# Side-chain edits in a minibinder against a four-helix bundle protein

The target is a four-helix bundle protein from Bacteroidota.

Target sequence: MENTGNRIVDISFEFALNVIKFTEMLEDQRIYRLADQLWRSGTSIGANIEEAQCAETRLDFIHKLKIAAKECEETSYWLKICRRHERYPFDESLWQQNEEIKRILSAIIGTSRRRLNNRNRKQ

Starting binder sequence: SPMSEEELADAFARLRARAARLAARRGKESWFDLFEQLLAFEESPEDAIEEAEDFLEVLRRSQ

All structures and outcomes described here are computed, not measured by experiment.

(1) The predicted result of E42Y is poorer binding than in the starting design, which remains the baseline for further edits. E42 lies in a binder loop and forms salt bridges with target R58 and R115. Tyrosine only grazes R115, and binder L38 loses contact with target T111. A bulky ring seems poorly suited to making polar contacts with these arginines.

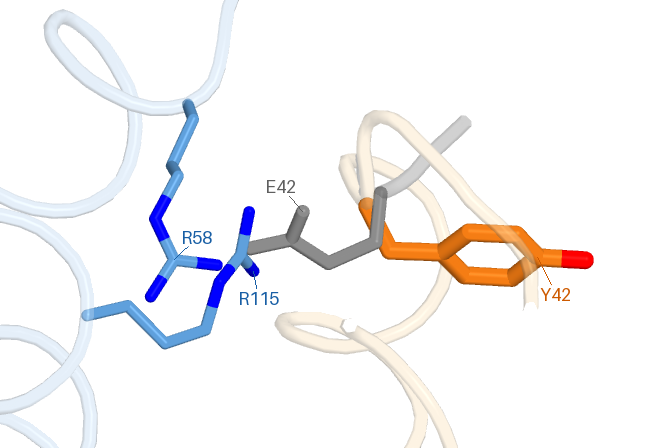
E42Y beside target R58 and R115, with the old side chain in gray, the new one in orange and target residues in blue. In every panel, a dashed line is a polar contact in that particular model; the text goes by what most predictions agree on, which may be fewer bonds.

(2) Q37R, evaluated for its effect on binding, is predicted to be strongly unfavorable. Q37, in binder helix 2, hydrogen-bonds to target Q53 and rests against target G5 and F61. Arginine keeps the bond to Q53, but binder D33 loses its salt bridge with target R7, and binder L38 parts from target I108 and T111. The longer, charged side chain probably fits only at its neighbors' expense.

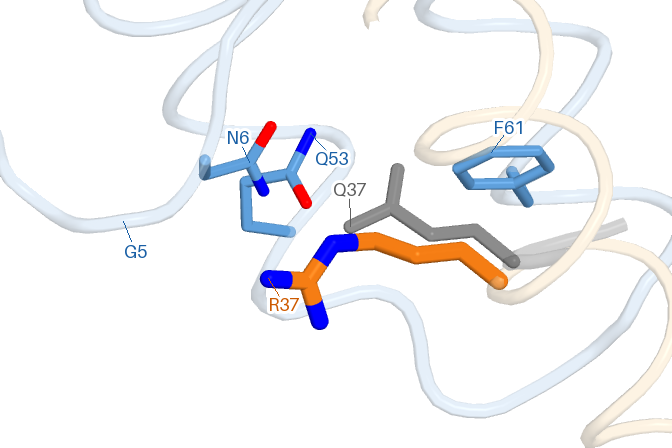
Q37R with target G5, N6, Q53 and F61.

(3) After Q37V, modelled binding deteriorates sharply. The mutant cannot be placed reliably on the target, so its contacts are unknown. Valine cannot reproduce glutamine's hydrogen bond to target Q53, and its branching near the backbone is unfavorable in helices; either could contribute.

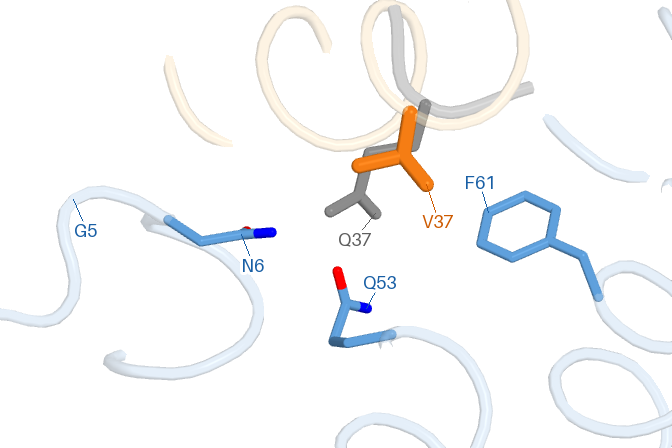
Q37V with target G5, N6, Q53 and F61.

(4) W31E yields a binder expected to grip the target more firmly, and it becomes the baseline. In helix 2, tryptophan lies against target R103, I104 and A107, and glutamate retains the latter two contacts. Binder S30 now meets target I104, binder L34 trades target F61 and L65 for I8, and binder L38 loses target T111. The large ring appears dispensable. An acid may suit the positive charge of nearby target R103, although no salt bridge forms between them in this mutant.

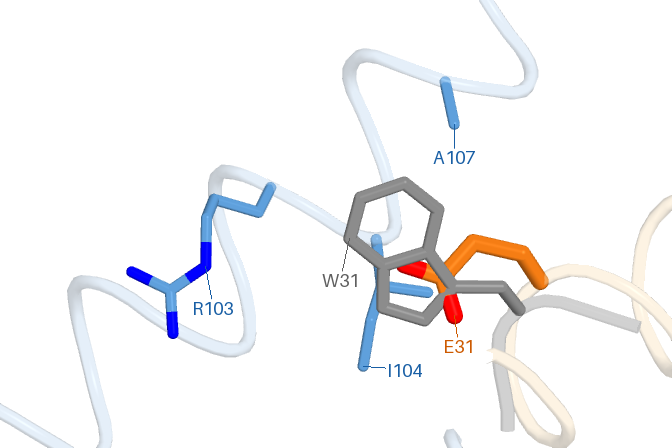
W31E with target R103, I104 and A107.

(5) For Q37I, the prediction is much poorer binding than in the W31E baseline. Glutamine's contacts with target Q53 and F61 give way to a complex with no dependable arrangement. Isoleucine shares valine's branching and lack of a polar tip, which suggests that extra hydrocarbon does not compensate.

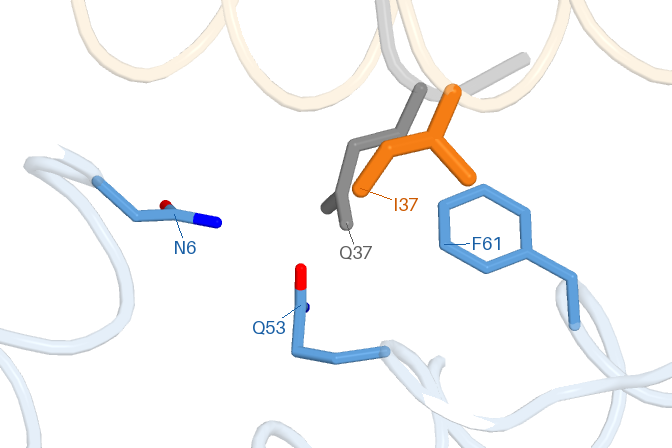
Q37I with target N6, Q53 and F61.

(6) The computed effect of F41D on binding is strongly unfavorable. F41, in helix 2, covers target A55, E56, T57, R58 and F61, whereas the mutant has no well-defined position on the target. Aspartate is probably too small and polar to cover this patch, even with an arginine nearby.

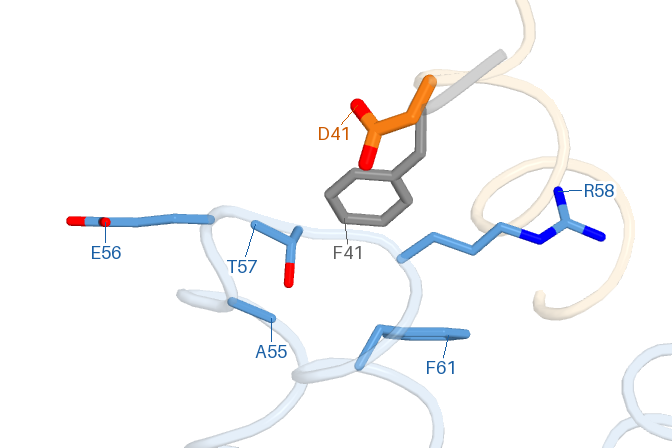
F41D with target A55, E56, T57, R58 and F61.

(7) With E29D/E31D, predicted binding deteriorates greatly. In baseline helix 2, E29 leans on target R7, and E31 on target I104 and A107. Both edits keep the charge while removing a methylene group, and no trustworthy bound structure emerges. Shorter reach or aspartate's lower helix propensity may be responsible, but the two edits cannot be separated.

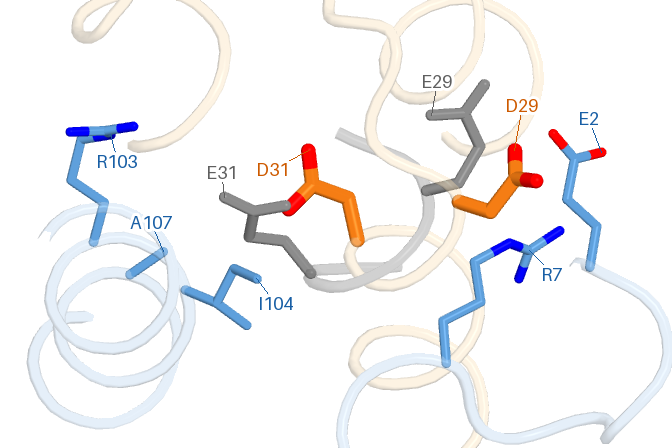
E29D/E31D laid onto the earlier design's pose, with target E2, R7, R103, I104 and A107.

(8) S30G/Q37A gives a binder predicted to hold the target less firmly. Serine at position 30 of helix 2 contacts target I104, while glycine only brushes target R7 and I104. Alanine at 37 still meets target F61 but cannot hydrogen-bond to Q53. Binder E31 gains a salt bridge with target R103 and loses A107, while binder L38 loses target R58. The missing hydrogen bond, a more flexible helix, or both may explain the decline.

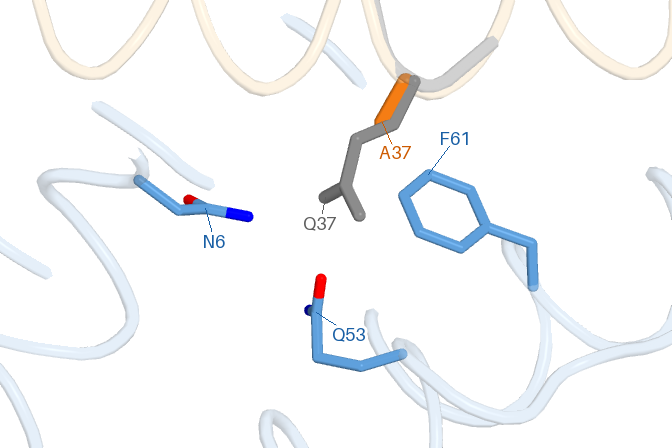
Q37A with target N6, Q53 and F61.

(9) The expected consequence of Q37W is far poorer binding. The mutant's placement is too uncertain to assign contacts. A large, rigid indole plausibly overfills the space that glutamine occupies beside target Q53 and F61.

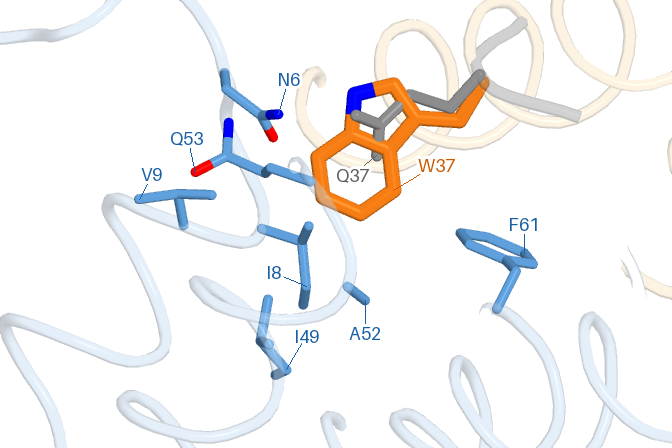
Q37W with target N6, I8, V9, I49, A52, Q53 and F61.

(10) L34R is assessed as strongly unfavorable for predicted binding. L34, in helix 2, sits against target I8 and I108, and the mutant yields no reliable complex. The likely cause is the cost of burying a long, charged side chain among hydrophobic residues.

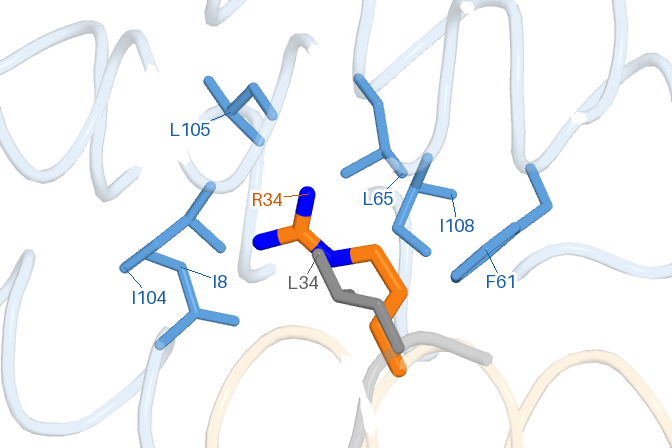
L34R laid onto the earlier design's pose, with target I8, F61, L65, I104, L105 and I108.

(11) After E42Q, modelled binding remains comparable, and the baseline keeps E42. The loop's salt bridges with target R58 and R115 are replaced by a hydrogen bond to R115. Taken with E42Y, this suggests that a flexible polar side chain suffices here, charged or not.

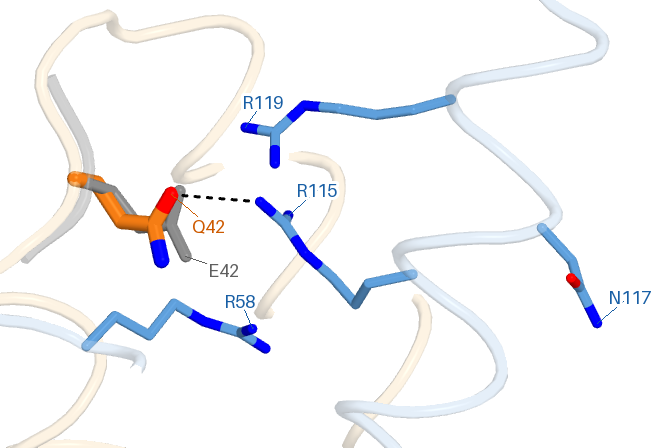
E42Q with target R58, R115, N117 and R119.

(12) F41L yields a binder expected to grip about as firmly as the baseline, and the edit is not carried forward. Leucine loses target A55 but still covers E56, T57, R58 and F61. The contrast with aspartate implies that hydrophobic bulk matters more than aromaticity at this position.

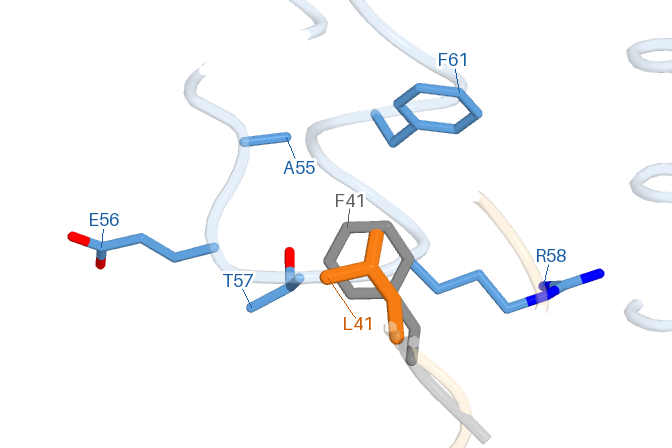
F41L with target A55, E56, T57, R58 and F61.

(13) For E50N, the prediction is essentially unaffected binding, and E50 stays. This helix 3 glutamate touches target R115, whereas asparagine makes no persistent contact with the target. That contact apparently contributes little in this baseline.

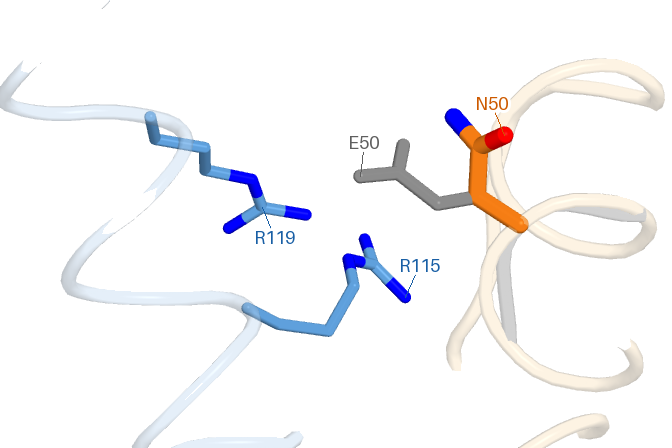
E50N with target R115 and R119.

(14) The modelled effect of L38H on binding is unfavorable. Histidine keeps this helix 2 position in contact with target R58, F61, I62 and I108, and adds a hydrogen bond to R58. However, binder E51 loses its salt bridge with that arginine, and binder F55 loses target I108. The new bond seems not to repay these losses or the cost of a polar ring in largely nonpolar surroundings.

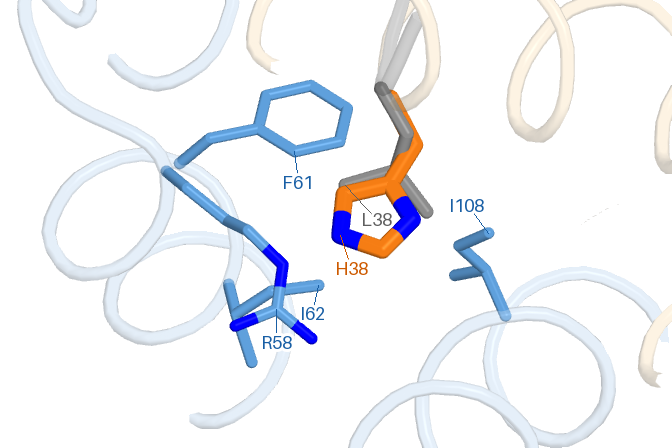
L38H with target R58, F61, I62 and I108.

(15) With D54A, predicted binding improves, and the edit joins W31E in the baseline. Aspartate at this helix 3 position touches only target T111, while alanine nestles against T111, R114 and R115. Binder E31 gains a salt bridge with target R103, and binder L34 and E50 reach target L65 and R119, respectively, although binder F55 loses target I108. A small, helix-favoring residue may let helix 3 settle closer, outweighing the removal of an acid near arginines.

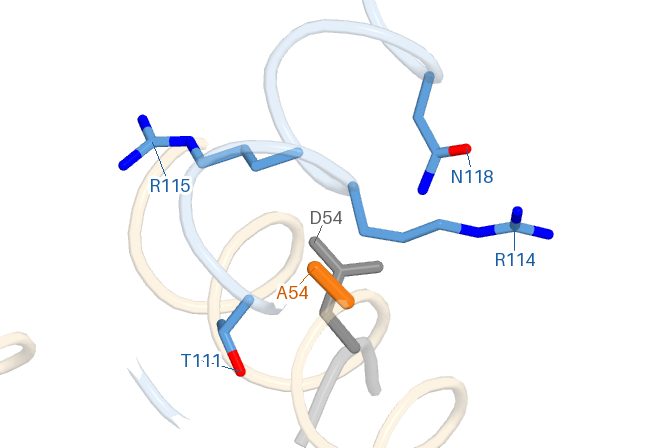
D54A with target T111, R114, R115 and N118.

(16) D33E/E51D produces a binder computed to hold the target more firmly, and both edits are carried forward. In helix 2, E33 keeps the salt bridge with target R7 and the hydrogen bond to its backbone, but leaves target G5 and N6. In helix 3, D51 keeps the salt bridges with target R58 and R115 and also lies against R115. Binder S30 gains target R7, binder F55 regains target I108, and binder L34 loses target I8. Since the charges are unchanged, the gain may reflect better-matched lengths, though neither edit can be credited alone.

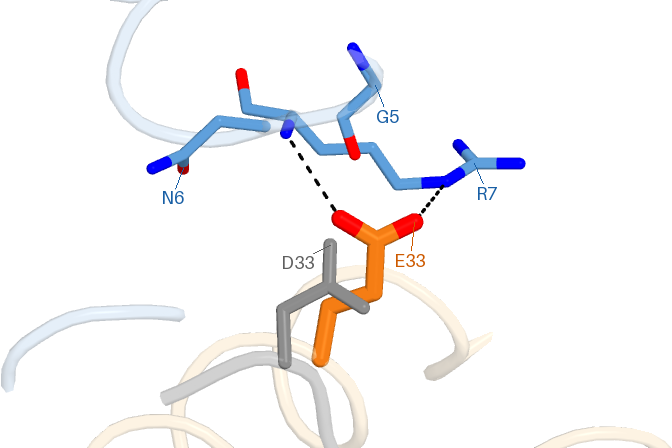
D33E with target G5, N6 and R7.

(17) The predicted result of E31L/D51H is poorer binding, and neither edit is kept. Leucine at 31 meets target A107 and I108 but gives up I104 and the salt bridge with R103. Histidine at 51 merely skims target T111 and R115, forfeiting the salt bridges with R58 and R115. Binder S30 loses target I104, binder L34 exchanges target L65 for I8 and F61, and binder K28 no longer sits near the like-charged target R103. Lost charge pairing is a plausible cause, but each edit's share is unknown.

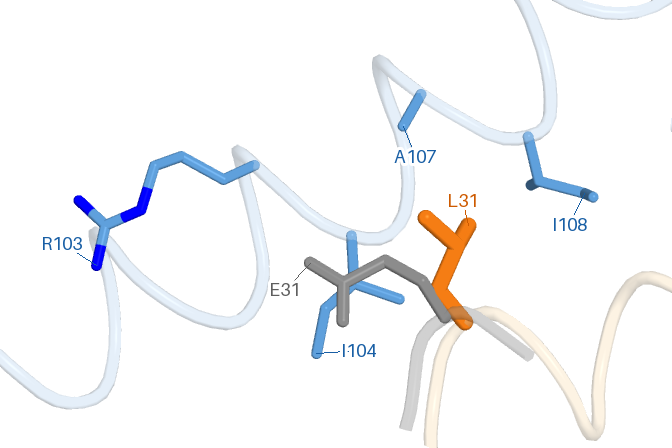
E31L with target R103, I104, A107 and I108.

The best design overall carries W31E/D33E/E51D/D54A. It is predicted to bind far better than the starting design, and its interface is modelled with confidence.

Final binder sequence: SPMSEEELADAFARLRARAARLAARRGKESEFELFEQLLAFEESPEDAIEDAEAFLEVLRRSQ

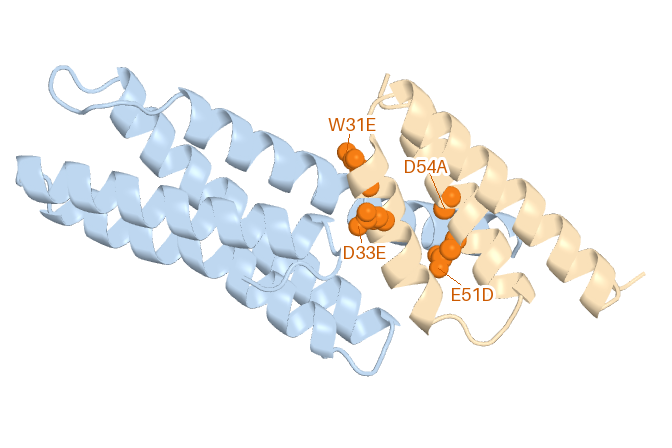
The whole final complex, with the target in pale blue, the binder in pale orange and side chains that differ from the start as orange spheres.

The predictions favor a hydrophobic core on binder helix 2. Binder L34 meets target L65, I104, L105 and I108; binder L38 meets target R58, F61, I62 and I108; and binder F41 covers target A55 to R58 and F61. Leucine serves about as well at 41, but the charged or polar replacements tried in this core are all disfavored. Binder position 37 favors glutamine, which hydrogen-bonds to target N6 and Q53 in the final model; arginine, valine, isoleucine and tryptophan are best avoided there.

Around this core, the predictions favor acids facing the target's arginines: binder E31 with target R103, binder E33 with target R7, and binder D51 with target R58 and R115. Length appears to matter as well as charge, and shortening binder positions 29 and 31 together is strongly disfavored. An acid is not needed everywhere. In the backgrounds tested, binder position 42 accepts glutamine but not tyrosine, position 50 accepts asparagine, and position 54 does better with a small alanine against target T111, R114 and R115.